Client: How does a minibinder hold a site where a crowd of arginines lies beside exposed hydrocarbon and a few acidic side chains?

Consultant: It has to reconcile charge pairing with nonpolar fit, since burying an unpartnered charge is costly. The target here is an ABC-type transport auxiliary lipoprotein component domain-containing protein from Gammaproteobacteria. All the structures and binding effects we discuss come from a predictive model, not from experiments.

Client: The target sequence is: MTKLRLATFSSLATLLLWASVGVAAEDIIVDFTYERNVNIGTVVPTLKLPFFQDERGMNDPNLITADYRAQNPLAEIMRDAFIMGFSKGGVEFVESGEDMQIVGTLISSELESMDRSGVPSLRLTIRTRIELKSGGRTIWENTLFGRGTVAEEEGIAAAVNASLERTVRELLRDDYFLIEVQ

The starting binder, with 68 residues, is: QSSSSEAEREFMSRFRLAVKVLMEQFKEDEADADGDDDDDEEDVSEADLERRIRRMLKYMLKKFRAAQ

Predicted structure:
């Protein structure tokens, strides 16, 4: 009797533990490298890049999405991606001494699974609002649409890297940004 | 008089530098034309580069004229 009740409670507790284990975000490592090398230093001056804001409405800033959690806040990862991309283009950001600055705000991050020509794929879209400010006023603004699609077998970190690269690239090739920043 | 000529030279210098960036981007895009990892295919054509240069020139001229 006691063994049967204890085994029954143990089995029920096991089921309750399984039932109470919510979907936990998977921890991932994002190690981004910007692959492009176009010289932009001829038109982009030295400027500031304050810390990015995160307006996605997530309680954990390290979440990429509900299912994946990075080693650092996504806003910091994105800011570091801009620093690397601009550095590859010959532009270094400064902490002070310049009036002009780029202000970034994460708006959303969405992951979807899809089939691209018979290949199971992951598509991560990160939307980032970028404001170019001079004299405390916004002189240019756009929401960048950083969409990265990779084969599912490459993993979510690859999708994040593709999204980051696309985001930085979209800014650096924006014709109006290149005019306004001069 | 000298001021007007200087403004025109500055405009042309800024335009030339911006076009140089667009041309370097075009060359890099041509080198990556078979990249399969991007979600959208990049428009890698001379027609697209020409459209970007024209758009940039029109925008810069509008600003230049407004400042005169």
């Amino acid at each position: 009797m006691t063994k049967l009740r204890l085994a029954t409670f143990s089995s029920l507790a096991t089921l309750l533990l399984w039932a109470s284990v919510g979907v936990a975000a998977e921890d991932i490592i994002v190690d981004f490298t910007y692959e492009r090398n176009v010289n932009i230093g001829t038109v982009v001056p030295t400027l500031k890049l304050p810390f990015f804001q995160d307006e996605r409405g997530m309680n954990d800033p390290n979440l990429i999405t509900a299912d994946y959690r990075a080693q650092n806040p996504l806003a910091e990862i994105m800011r570091d991606a801009f620093i690397m991309g601009f550095s590859k283009g010959g532009v270094e950001f400064v902490e002070s001494g310049e009036d002009m600055q780029i202000v970034g705000t994460l708006i959303s991050s969405e992951l979807e699974s899809m089939d691209r020509s018979g290949v199971p794929s992951l598509r991560l879209t990160i939307r980032t609002r970028i404001e170019l400010k001079s004299g405390g006023r916004t002189i240019w603004e756009n929401t960048l649409f950083g969409r990265g699609t990779v084969a599912e077998e490459e993993g979510i970190a690859a999708a994040v890297n593709a999204s980051l690269e696309r985001t930085v690239r979209e800014l650096l090739r924006d014709d109006y940004f290149l005019i306004e920043v001069q | 008089q000298s001021s007007s000529s200087e403004a025109e030279r500055e405009f042309m210098s800024r335009f030339r530098l911006a076009v140089k960036v667009l041309m370097e981007q075009f060359k890099e895009d041509e080198a990556d034309a078979d990249g399969d990892d991007d979600d959208d295919e990049e428009d890698v054509s001379e027609a697209d580069l020409e459209r970007r240069i024209r758009r940039m020139l029109k925008y810069m001229l509008k600003k230049f004229r407004a400042a005169q």

How is it arranged?

Consultant: Two helices meet the target, joined by an acidic loop that faces its arginines. Each step edits the binder and is compared with the incumbent, the best design so far.

Client: What comes of p.Asp32Asn with p.Asp40Asn?

Consultant: The model rates this more likely to bind, and it becomes the incumbent. In the first helix, position 32 trades a salt bridge with the target's Arg36 for simple contact. In the loop, Asp40 only grazed the target's Arg147 and Arg166, whereas Asn40 hydrogen bonds to its Arg169. Amides may ease repulsion within this acidic stretch, though neither edit can be credited alone.

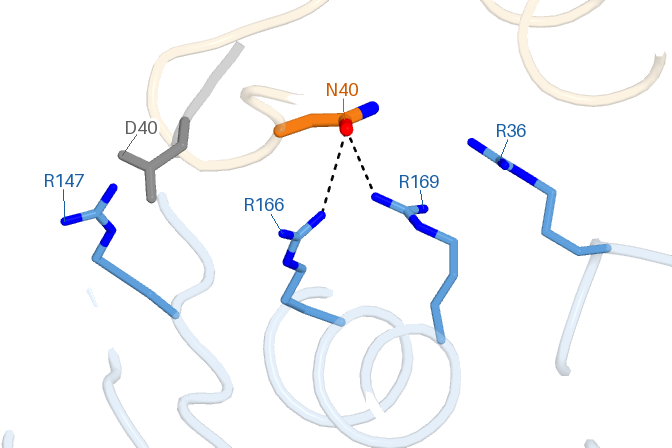
The site of p.Asp40Asn, with the old side chain gray, the new one orange, and target residues Arg36, Arg147, Arg166 and Arg169 blue. Here and below, any dashes link polar atoms that lie close in one sampled model; some don't hold up in repeat predictions, and the text doesn't count them.

Client: And p.Asp29Ala with p.Met60Ile?

Consultant: That design is much less likely to bind, by the model, and is dropped. Asp29, in the first helix, formed salt bridges with the target's Arg36 and Arg173; alanine hardly reaches Arg36. Position 60, in the second helix, rests against the target's Ile179 either way. The lost charge pairing is the likelier cause, although other polar contacts vanish too.

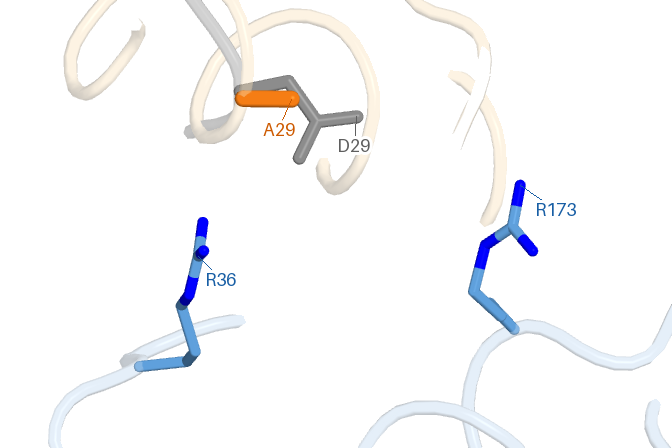
A close view of p.Asp29Ala with target Arg36 and Arg173.

Client: What about p.Ala18Leu?

Consultant: Binding becomes more likely in the prediction, so leucine is carried forward. From the first helix, alanine scarcely reached the target's Val43, Ile179 and Gln182. Leucine settles against these and Leu178. Filling that largely hydrophobic space apparently outweighs contacts lost elsewhere, including a hydrogen bond from binder Glu24 to the backbone of target Asn39.

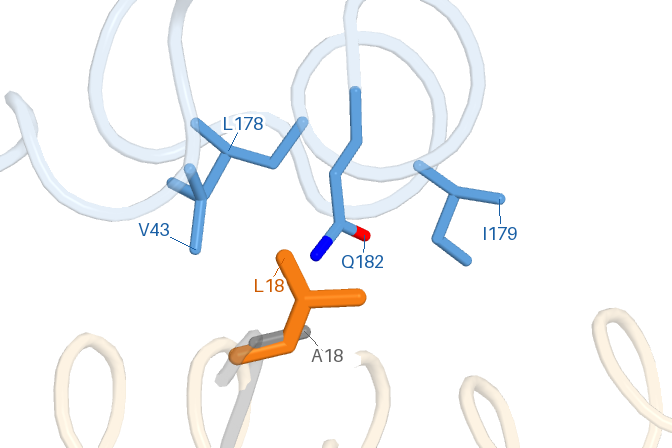
The p.Ala18Leu edit among target Val43, Leu178, Ile179 and Gln182.

Client: How does the loop take p.Asn40Tyr with p.Glu42Asp?

Consultant: The modelled chance of binding is about the same, and the incumbent stays. Asn40, which in the incumbent hydrogen bonds to the target's Arg166, gives way to a tyrosine that just brushes Arg147. Glu42 paired with the target's Arg166 and Arg173, while the shorter aspartate finds no lasting partner. These loop contacts seem dispensable.

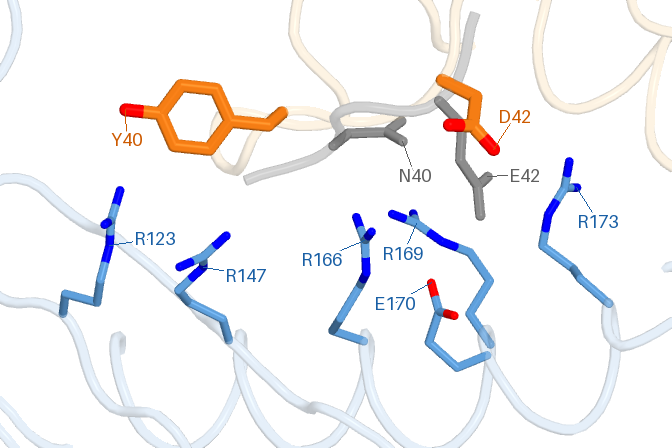
The p.Asn40Tyr and p.Glu42Asp edits, with target residues including Arg147, Arg166 and Arg173.

Client: What does p.Met23Glu do?

Consultant: It leaves the design about as likely to bind, by the model, and is not kept. Neither side chain at this first-helix position engages the target consistently, so the new charge presumably has nothing to pair with.

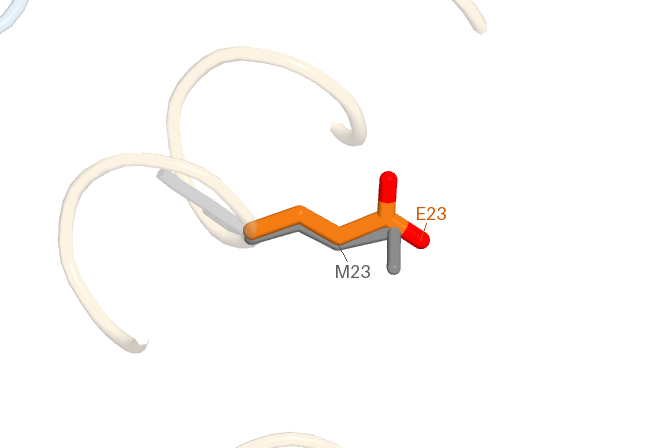
The p.Met23Glu edit, with no target residue near enough to draw.

Client: And p.Glu42Asp alone?

Consultant: The prediction is essentially level, so Glu42 remains. The salt bridges to target Arg166 and Arg173 disappear, as does the hydrogen bond from binder Asn40. Exposed ion pairs on a flexible loop may contribute little because water competes for them.

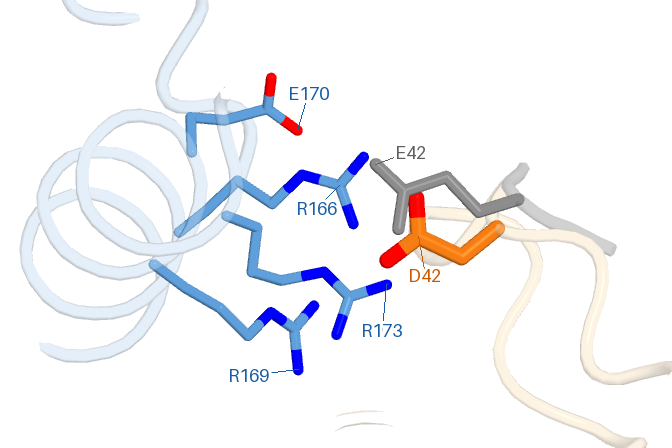
The p.Glu42Asp edit beside target Arg166, Arg169, Glu170 and Arg173.

Client: Suppose the step combines p.Asp29Thr, p.Asn40Asp, p.Glu41Leu and p.Glu42Asp?

Consultant: By the model, this is less likely to bind, and it is set aside. Thr29 hydrogen bonds to the target's Arg173 but cannot reproduce aspartate's salt bridges. In the loop, Asp40 loses the hydrogen bond to target Arg166, position 41 stays out of contact, and Asp42 lies near the like-charged target Glu170. Since p.Glu42Asp alone was neutral, I suspect position 29 again, though reversing the earlier edit at 40 may contribute.

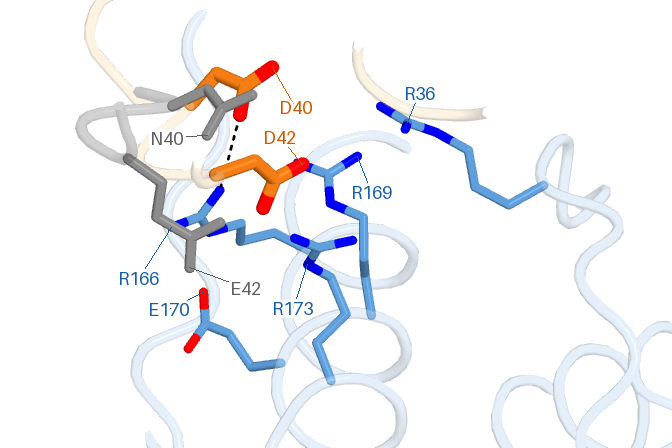
The p.Glu42Asp and p.Asn40Asp edits near target Arg36, Arg166, Arg169, Glu170 and Arg173.

Client: How does p.Leu17Val fare?

Consultant: It is neither clearly more nor less likely to bind in the model, and leucine stays. Leu17, in the first helix, skimmed the target's Thr42, Val43 and Gln182; valine rests on Thr42. This looks like the rim of the interface, where exact shape matters little.

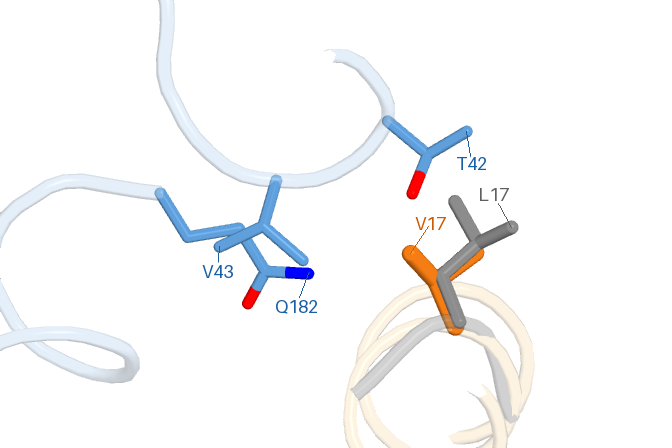
The p.Leu17Val edit with target Thr42, Val43 and Gln182.

Client: What of p.Ser3Thr, p.Arg14Lys, p.Asp36Glu and p.Met56Val together?

Consultant: They make binding more likely, by the model, and all enter the incumbent. Binder positions 3, in the first helix, and 36, in the loop, have no stable target contact before or after. Lys14 preserves arginine's contact and backbone hydrogen bond with target Gln182. Val56, in the second helix, meets target Asp175 and Ile179 as methionine did. Binder Glu42 and Arg52 nestle against target Arg173 and Asp175 respectively, but the contacts do not clearly explain the gain or single out an edit.

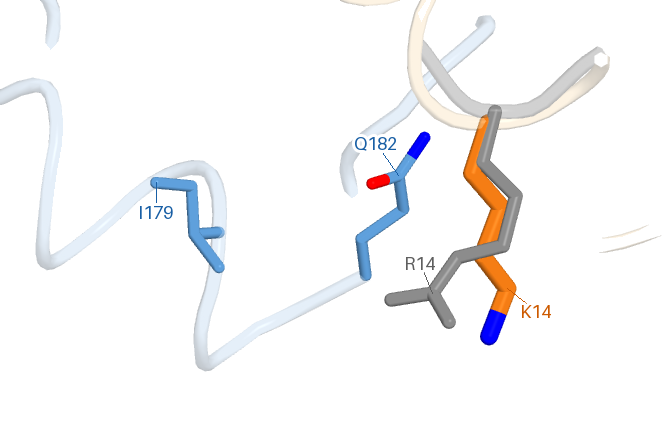
The p.Arg14Lys edit next to target Ile179 and Gln182.

Client: What happens with p.Glu24Phe and p.Arg55Ile?

Consultant: The model finds binding far less likely, and the pair is discarded. Glu24, in the first helix, lay against the target's Val38. Arg55, in the second, paired with its Asp175 and leaned on Tyr176. The variant cannot be placed reliably, so its contacts are unknown. Losing the salt bridge or introducing a bulky ring could each be responsible.

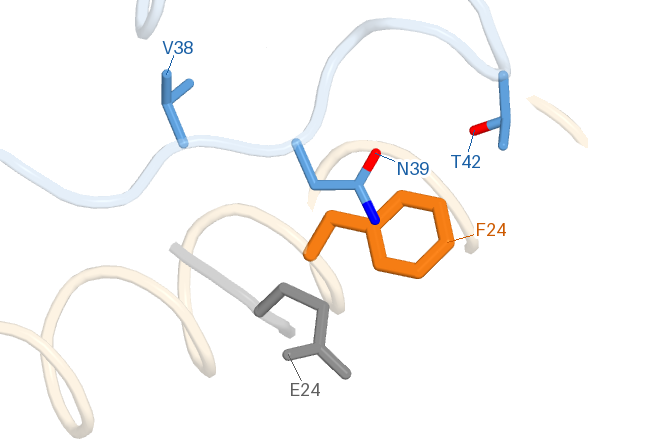
The p.Glu24Phe edit with target Val38, Asn39 and Thr42.

Client: And p.Leu18Tyr, p.Val21Tyr, p.Leu22Phe and p.Arg52Glu?

Consultant: Here the predicted likelihood of binding falls sharply, and the incumbent stands. No dependable arrangement emerges. Leu18 and Val21 had fitted against the target's hydrophobic patch, with Val21 on Ile40 and Val43, while Leu22 grazed its Asp175. Three aromatic rings may overcrowd that face. In the second helix, glutamate also replaces an arginine that paired with target Asp175, which could turn attraction into repulsion.

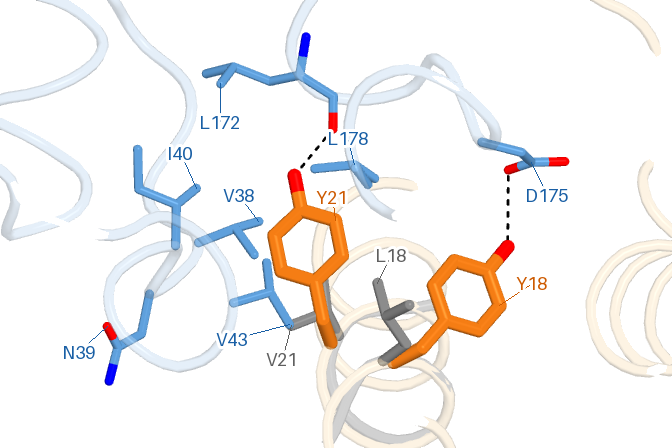
The p.Val21Tyr and p.Leu18Tyr edits among target residues including Ile40, Val43, Asp175 and Leu178.

Client: What follows from p.Lys14Arg, p.Leu18Phe, p.Glu42Leu and p.Arg55His?

Consultant: This combination is much less likely to bind, according to the model, and is not adopted. Arg14 retains only a faint touch on target Gln182. Phe18 keeps target Leu178 and Ile179 but exchanges Val43 and Gln182 for Asp175. Leu42 and His55 lose their predecessors' salt bridges, and binder Arg52 loses its hydrogen bond to the target's Arg173 backbone. Because the bridges at 42 were expendable earlier, positions 18 and 55 are stronger suspects.

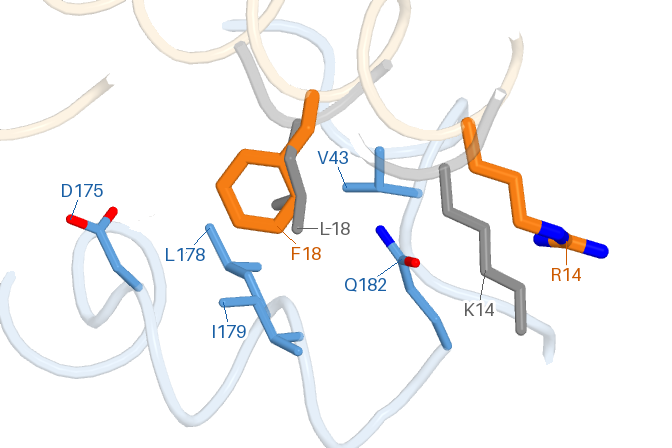
The p.Leu18Phe and p.Lys14Arg edits with target Val43, Asp175, Leu178, Ile179 and Gln182.

Client: How about p.Val21Pro, p.Leu22Lys, p.Gln25Leu and p.Asn40Tyr?

Consultant: Modelled binding is far less likely, so none is retained. The binder has no trustworthy placement. Proline may distort the first helix where Val21 met the target, and lysine puts a charge where Leu22 sat. Gln25 lay against target Val38 and Arg173 and hydrogen bonded to the Leu172 backbone, a bond leucine's side chain cannot make. Tyr40 was tolerated in an earlier pair, which points toward the helix edits.

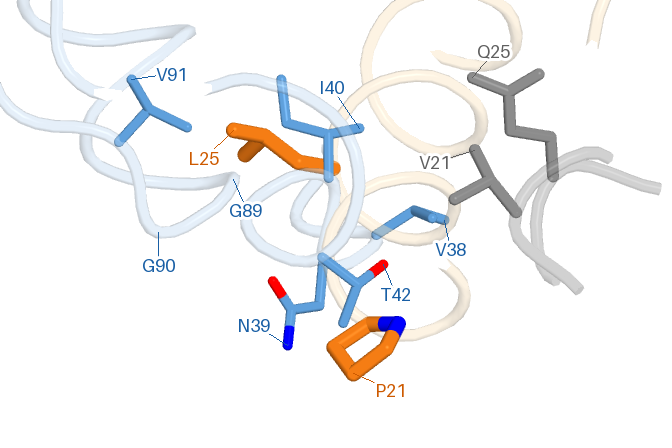
The p.Gln25Leu and p.Val21Pro edits, overlaid on the earlier design's pose, near target Val38, Asn39, Ile40 and Thr42.

Client: What does the model make of p.Leu17Lys with p.Asp38Glu?

Consultant: Binding is about as likely as before in the prediction, and the incumbent holds. Lys17 skims the same target residues as leucine. In the loop, Asp38 bridged the target's Arg116 and Arg123, whereas glutamate only brushes Arg116. Some contact with target Gln182 also goes. Both positions appear forgiving.

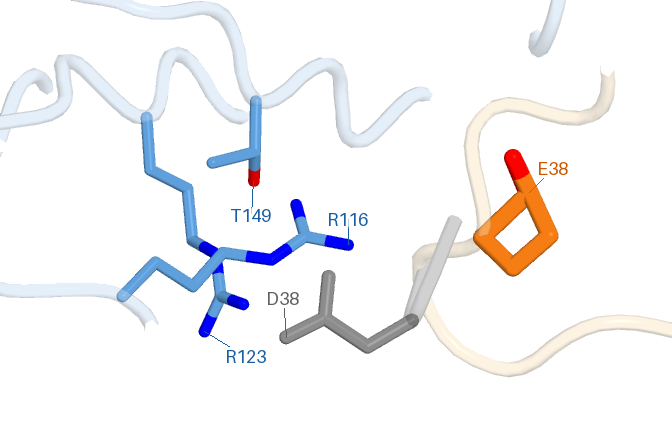
The p.Asp38Glu edit with target Arg116, Arg123 and Thr149.

Client: And p.Leu17Tyr, p.Leu18Arg, p.Leu22Tyr and p.Gln25Phe?

Consultant: The design becomes far less likely to bind, by the model, and is rejected. Its position on the target is unresolved. Arginine would bring charge into the hydrophobic space Leu18 filled, and phenylalanine cannot supply Gln25's hydrogen bond. The tyrosines enlarge residues that only grazed the target. Any of these could contribute.

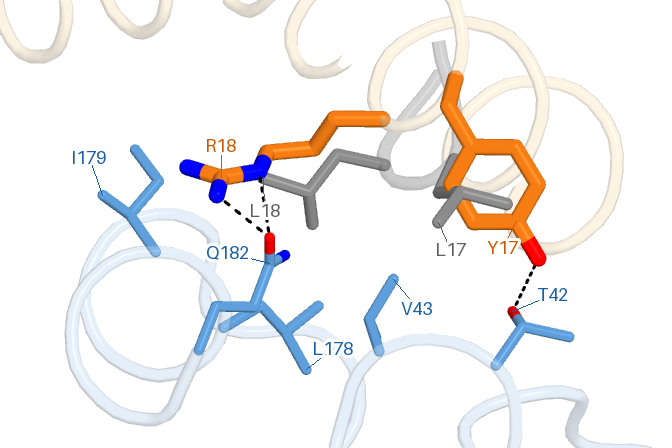
The p.Leu18Arg and p.Leu17Tyr edits near target Thr42, Val43, Leu178, Ile179 and Gln182.

Client: Which design is best overall?

Consultant: The incumbent carrying p.Ser3Thr, p.Arg14Lys, p.Ala18Leu, p.Asp32Asn, p.Asp36Glu, p.Asp40Asn and p.Met56Val. By the model, it is far more likely to bind than the starting design, and its interface is predicted with confidence.

Its sequence is: QSTSSEAEREFMSKFRLLVKVLMEQFKEDEANADGEDDDNEEDVSEADLERRIRRVLKYMLKKFRAAQ

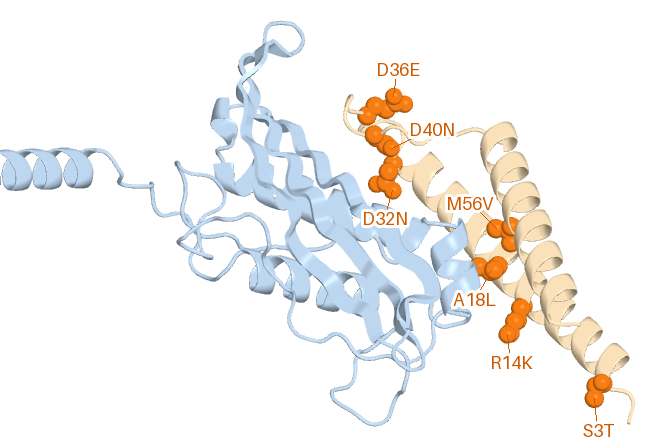
The whole final complex, with the target pale blue, the binder pale orange, and side chains that differ from the start as orange spheres.

Client: So what does this target want?

Consultant: The predictions favor aliphatic side chains against the target's Ile40, Val43, Leu178 and Ile179. Binder Leu18 has the most direct support, with Val21, Val56 and Met60 completing that surface. Around it, they favor Asp29 facing target Arg36 and Arg173, Gln25 bonding to the Leu172 backbone, and Arg52 and Arg55 facing Asp175, though these were changed only in combinations. Binder Glu28, Asp39, Tyr59 and Lys63 also make polar contacts but were never varied.

Binder positions 17, 23, 38, 40 and 42 tolerate some change, so a modelled salt bridge is not necessarily an important one. The predictions argue against aromatic or charged residues at 18, bulky rings or proline at 21, and removing the charges at 29, 52 and 55, with the caution that those edits all came with others.